The target was a DUF4325 domain-containing protein from a Chloroflexota bacterium.

Target sequence: MDIALQAEPLYKDGSRSAGAQFAARLMAYLSESPDNRVVIDFSGVRTLGTGFADEAFGRLFLRLGAATFLSQLTFSNATRTVAASIDRAITMRVDSGASPEQFNNKVDS

Starting minibinder: NSERDKILLRFMRKFFLAISGEDPDEVEKNIEEKIDKFVEENVKEYGGEVDADEIKEMLRRYYRMNRDAFKSSQ

Computed backbone of the complex, before any changes:
């Protein structure tokens, strides 16, 4: 499966809800078979909104786990800035635990 | 496993930073050696119970996934 992200309606929406729907769609496809591959083409994408990246990639990583995420996804034409945004989104989800949206504790260390 | 994923992410982030200042062509030519050395240098302190060979494999996949970003000047 090849996705041109700049043309993707959920990316164009850019909301957290759109990011969550994007992640759910990818999760469904990637979970059907370990042989399923997704190439996300970042051509024309200079930045990712923090909320969209959190839901689209941070949540996705948490649900798939590292082995599936790293073996079944490829990010083509991504810049270092975009790749760093994705890494940050993943880190925040993994560091904060299983349910970041329910994260209502005071600031941890 | 949440703890395992935290360890793997730590290695991914540190590795990304470590090679970001290097010539992308030299990184690609020597990627296996760079991954091996990086993991061997860091597994005692940051690897916890995760096997070094597994960390190396995940960094290979991480590099492959983001190859275009590592070759970018942006």
């Amino acid at each position: 499966m090849d996705i041109a992200l700049q043309a993707e309606p959920l990316y164009k929406d850019g909301s957290r809800s759109a990011g969550a729907q994007f992640a759910a769609r990818l999760m469904a496809y990637l979970s059907e078979s370990p042989d399923n591959r997704v190439v996300i083409d970042f051509s024309g994408v200079r930045t990712l909104g923090t909320g969209f990246a959190d839901e689209a990639f941070g949540r996705l990583f948490l649900r798939l786990g590292a082995a599936t995420f790293l073996s079944q996804l490829t990010f083509s034409n991504a810049t270092r800035t975009v790749a760093a945004s994705i890494d940050r989104a993943i880190t925040m989800r993994v560091d904060s635990g299983a349910s970041p949206e329910q994260f209502n504790n005071k600031v941890d260390s | 496993n949440s703890e395992r994923d935290k360890i793997l992410l730590r290695f991914m982030r540190k590795f990304f930073l470590a090679i970001s200042g290097e010539d992308p062509d030299e990184v690609e030519k020597n990627i296996e050696e760079k991954i091996d050395k990086f993991v061997e240098e860091n597994v005692k302190e940051y690897g916890g119970e995760v096997d070094a060979d597994e960390i190396k494999e995940m960094l290979r996949r991480y590099y492959r996934m983001n190859r275009d970003a590592f070759k970018s000047s942006q």

All structures and effects described here were predicted by computation, not measured in experiments.

## Mutant 1

With D5Y/Q74M, computed binding went down sharply from the starting design, which remained the running best. Binder D5 had only grazed target F61, G65 and A66, while the binder's terminal Q74 had lain against target T79 and made backbone hydrogen bonds with R80 and T81. The mutant could not be placed reliably, leaving the cause unclear.

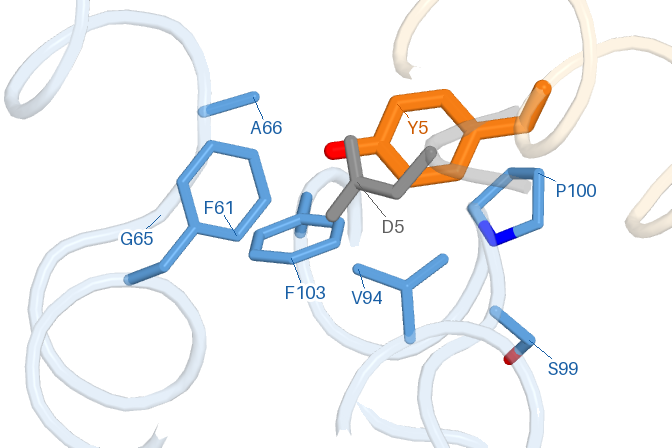
D5Y near target F61, G65 and A66, with the old side chain gray, the new one orange and target residues blue. Dashes in these pictures mark polar contacts in a single prediction; the discussion ignores those that don't recur across predictions.

## Mutant 2

I19L/E26D/M65L underperformed in silico and gave no dependable complex. Binder I19 and E26 had lacked steady contacts, whereas M65 had nestled among target F69, L70, L73 and F75. Branched leucine may fit this hydrophobic patch less well than flexible methionine, although the swap was not isolated.

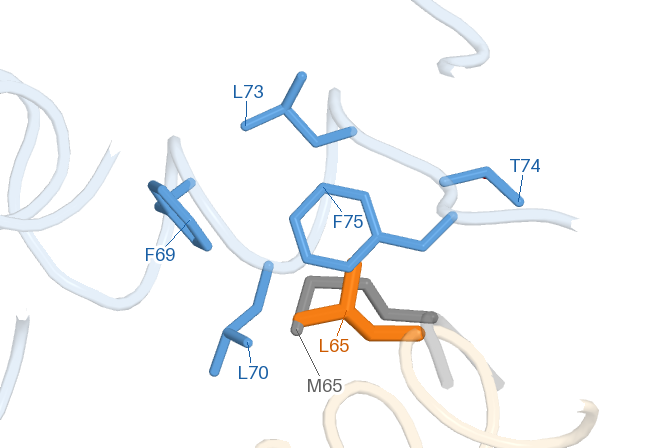
M65L beside target F69, L70, L73 and F75.

## Mutant 3

The predicted effect of F16W/Y62L/S72D was strongly negative, and the binding mode became uncertain. Binder F16 had covered target A84, binder Y62 had touched target L70 and hydrogen-bonded to D87, and binder S72 had been peripheral. Leucine cannot supply tyrosine's hydrogen bond, and tryptophan needs extra room; either could have contributed.

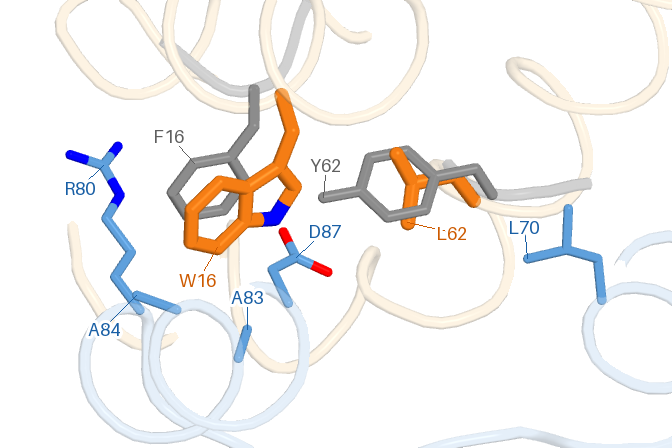
F16W/Y62L overlaid on the earlier pose, near target L70, A84 and D87.

## Mutant 4

For Y62R/M65V/Q74F, predicted affinity was much lower, with no trustworthy placement. All three swaps altered contacting residues. Valine is probably too short to reach across target F69, L70, L73 and F75 as methionine had, but its share of the loss is unknown.

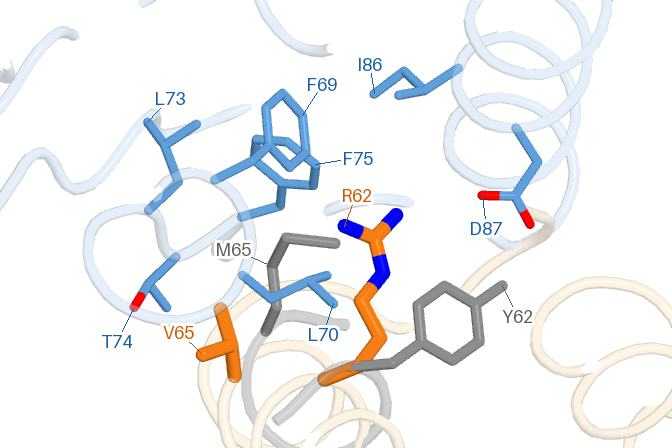
Y62R/M65V overlaid on the earlier pose, near target L70, F75 and D87.

## Mutant 5

R61Q/M65H made the modelled interface deteriorate severely, leaving its geometry unresolved. Binder R61 had rested against target L70 and S71. One helical turn away, the swap at binder position 65 brought a polar ring to a hydrophobic patch, a plausible mismatch.

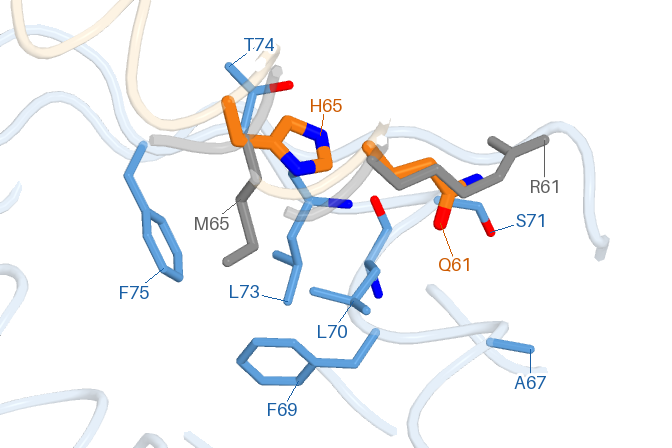
R61Q/M65H overlaid on the earlier pose, near target L70, S71 and F75.

## Mutant 6

D5Y/Q74R greatly underperformed in silico, without a reliable complex. Both mutants carrying D5Y had now fared badly, suggesting that a large ring is unwelcome near target G65 and A66. Both, however, also replaced binder Q74 beside target T79.

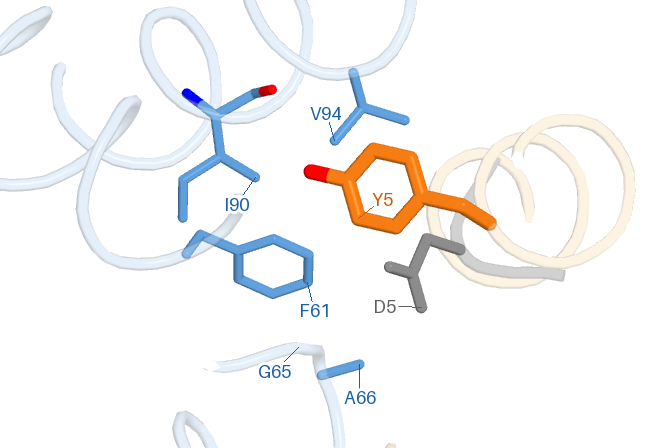
D5Y overlaid on the earlier pose, near target F61, G65 and A66.

## Mutant 7

After R13G/F70Y, computed binding went down steeply, and no convincing arrangement emerged. Binder R13 had leaned on target T91, while binder F70 had only brushed target R80. Glycine removes the side chain that reached T91 and may also destabilize the binder's first helix.

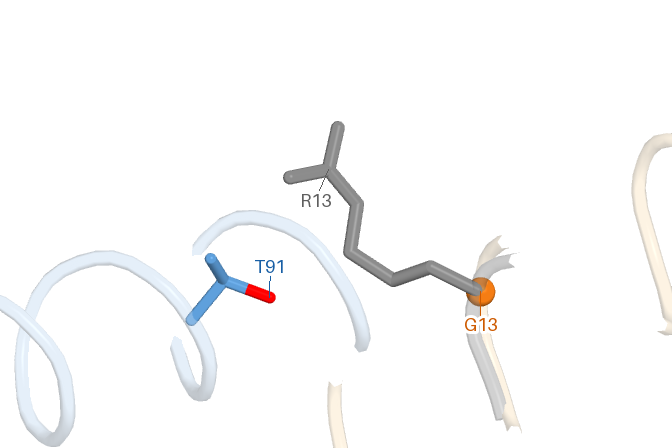
R13G overlaid on the earlier pose, beside target T91.

## Mutant 8

R61V/R64S had a negative predicted effect, and the new contacts could not be assigned. Binder R61 had met target L70 and S71, with binder R64 just reaching target T74. Both replacements are shorter and less favorable in helices than arginine, so reach or stability may have suffered.

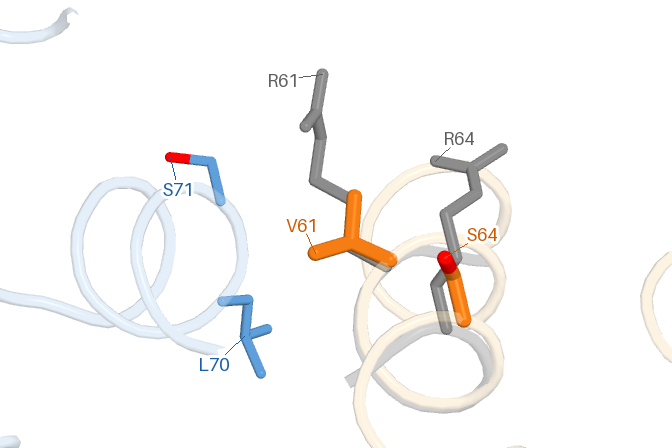
R61V/R64S overlaid on the earlier pose, beside target L70 and S71.

## Mutant 9

With R13H/R61Q, predicted affinity was higher, and this mutant replaced the starting design as the running best. Where arginine had simply touched target T91, binder H13 hydrogen-bonded to both D87 and T91, a role suited to a ring that can donate and accept. Binder Q61 kept target L70 but lost S71.

Elsewhere, binder R10 gained a salt bridge with target D95, and binder M12 and F16 reached target F61 and A83, respectively. Binder Y62 let go of target D87. Histidine offers the likelier explanation, though neither swap was tested alone.

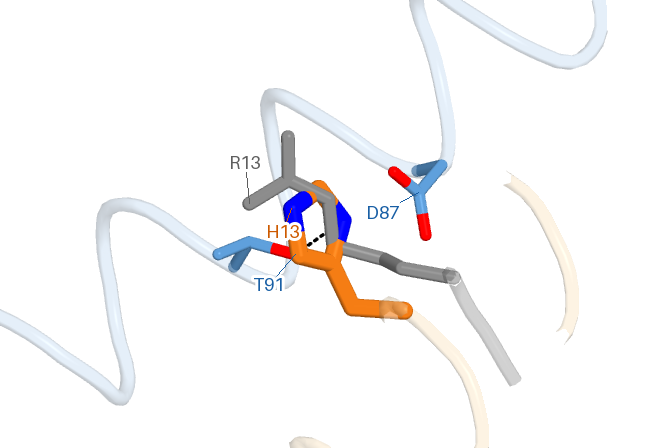
R13H beside target D87 and T91.

## Mutant 10

K6R/I31L outperformed the running best in silico, and both swaps were carried forward. Binder R6 lay against target V94 as lysine had, and binder position 31 still made no steady contact. Binder S20 gained a hydrogen bond to target R80, but binder M12 lost target F61, and binder F16 lost target A83 and D87. These contacts do not readily explain the gain.

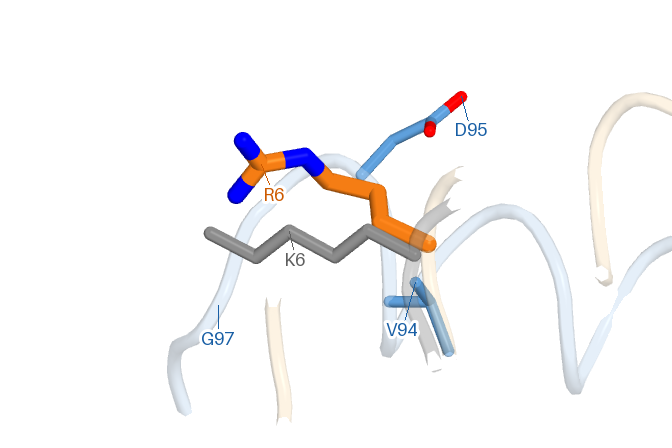
K6R near target V94, D95 and G97.

## Mutant 11

The modelled interface deteriorated badly with D5E/M65F/N66H, which found no assured position on the target. Binder D5 and N66 had been marginal contacts, while M65 had occupied the patch around target L70 and F75. Since phenylalanine is also hydrophobic, shape may matter there as much as polarity, though the companion swaps cloud that inference.

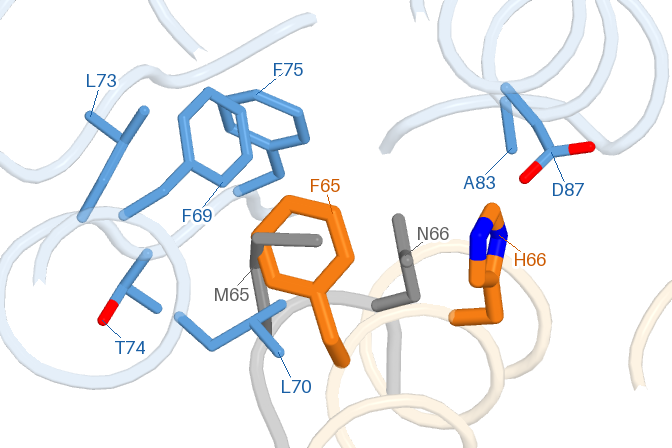
M65F/N66H near target L70, F75 and A83.

## Mutant 12

Y62D/D68T gave far lower predicted affinity and an indeterminate complex. Binder Y62 had contacted target L70, and binder D68 had sat against target S76 and N77, hydrogen-bonding to the latter's backbone. Threonine may not reproduce that bond, while aspartate at binder position 62 removes an aromatic surface and could repel target D87.

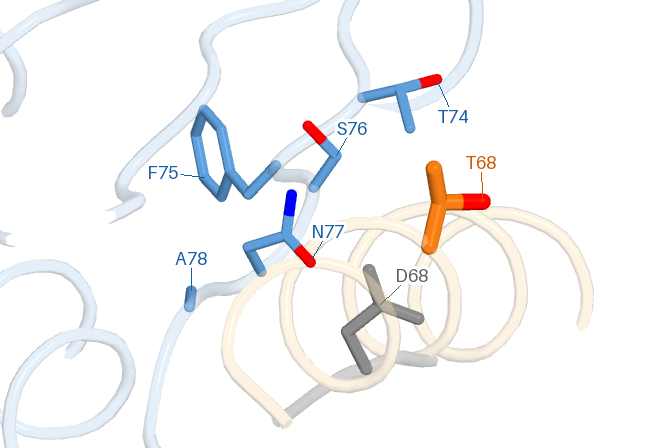
D68T overlaid on the earlier pose, near target S76, N77 and A78.

## Mutant 13

Computed binding went down heavily for D5I/L9K, which could not be positioned with certainty. Binder D5 had skimmed target G65 and A66, and binder L9 had pressed against target I90, T91 and V94. Burying lysine's charge on that largely nonpolar surface would probably be costly.

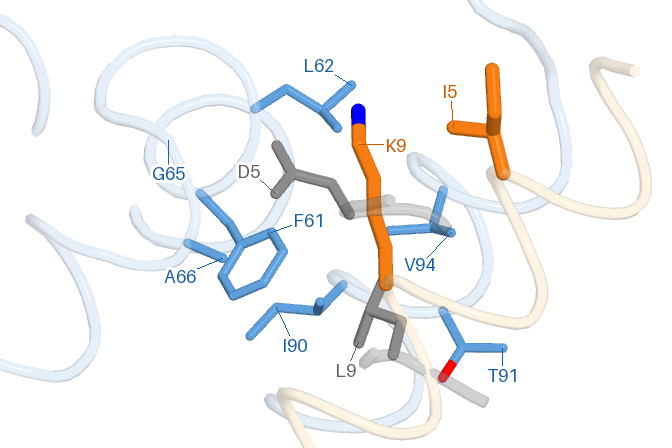
D5I/L9K near target G65, A66, I90 and V94.

## Mutant 14

With L9A/Q61R/S72E, the modelled interface improved greatly, giving a new running best. Binder A9 kept target V94 and exchanged I90 and T91 for F61. The restored binder R61 retained target L70 and hydrogen-bonded to S71. Binder E72 kept serine's contact with target T79 and added R80, including hydrogen bonds involving the backbone.

Binder D5 also settled against target G65 and A66, bonding to the A66 backbone, perhaps because the small alanine let the first helix sit closer. Binder M58 lost target A67, and binder R64 lost hydrogen bonds to the backbone of target L70 and L73. No single swap can be credited.

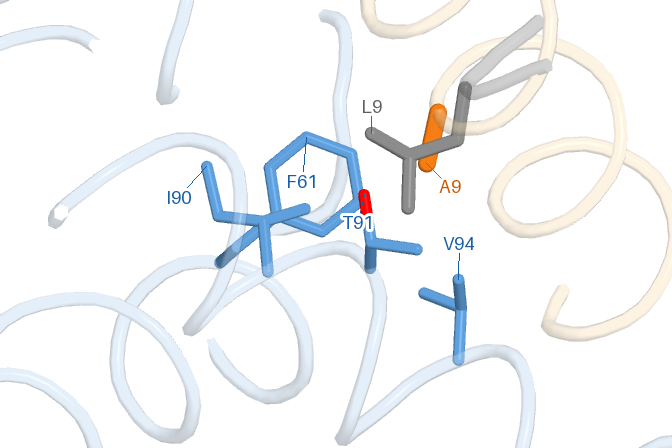
L9A among target F61, I90, T91 and V94.

## Mutant 15

K37E/M58A left computed binding essentially unchanged and was not kept. Binder position 37 had no steady contact with either charge. Binder A58 retained little of methionine's contact with target L70, and binder R61 lost its hydrogen bond to target S71, suggesting that neither interaction was essential.

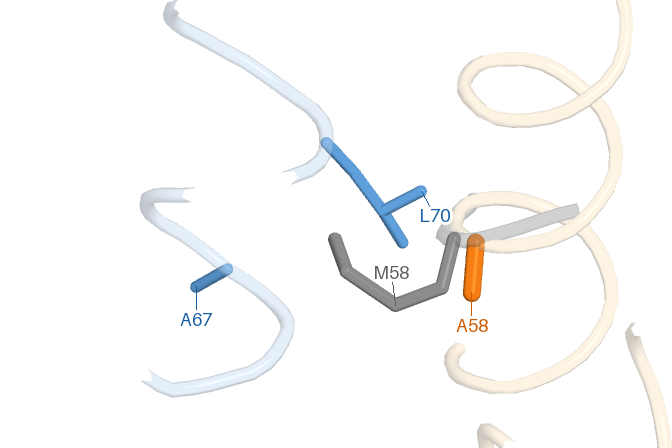
M58A near target A67 and L70.

## Mutant 16

R61K/A69V had a large negative predicted effect and was discarded. Binder K61 scarcely reached target L70 and lacked arginine's bond to S71. Binder V69 touched target A78, R80 and A83 but lost alanine's backbone hydrogen bond with A78. Binder E72 also lost target T79 and its bond to the R80 backbone. Because the S71 bond had seemed dispensable, valine may have done the damage by wedging the backbones apart, though lysine cannot be excluded.

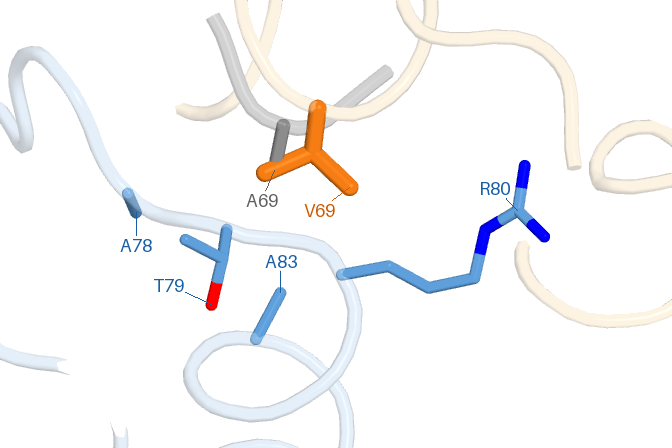
A69V beside target A78, T79, R80 and A83.

## The final design

Mutant 14 was the overall best, with predicted affinity far higher than the starting design's. It carried K6R/L9A/R13H/I31L/S72E, position 61 having returned to arginine.

Final sequence: NSERDRILARFMHKFFLAISGEDPDEVEKNLEEKIDKFVEENVKEYGGEVDADEIKEMLRRYYRMNRDAFKESQ

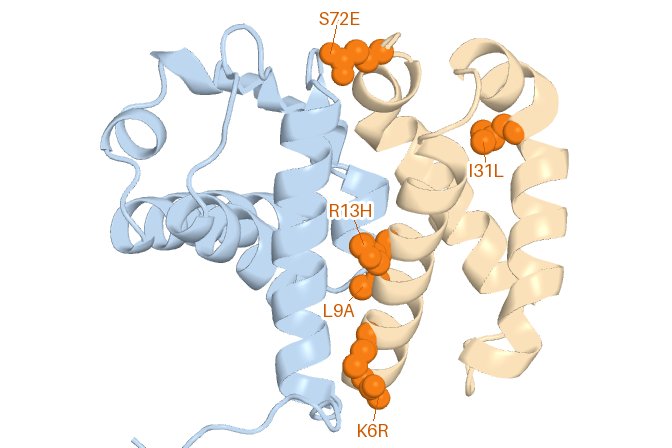
The final complex, with the target pale blue, the binder pale orange and side chains that differ from the start as orange spheres.

The predictions favored a binder that engages this target with two helices and a tail. On the binder's first helix, they favored a compact hydrogen-bond acceptor at position 5 for the target's A66 backbone, a small residue at 9 facing target F61 and V94, and histidine at 13 for target D87. Binder R10 supplied a positive charge for target D95, and binder F16 an aromatic cover for target A83 and A84.

On the third helix, they favored flexible, hydrophobic M65 against target F69, L70, L73 and F75, with binder R61 and Y62 also meeting target L70. Binder D68, a small A69 and the tail's E72 then followed the target's N77 to R80 backbone through hydrogen bonds.

The predictions argued against replacing binder M65 or Y62, and against tyrosine at 5, lysine at 9, glycine at 13 and added bulk at 69. Every mutant combined swaps, so each of these preferences remains an inference.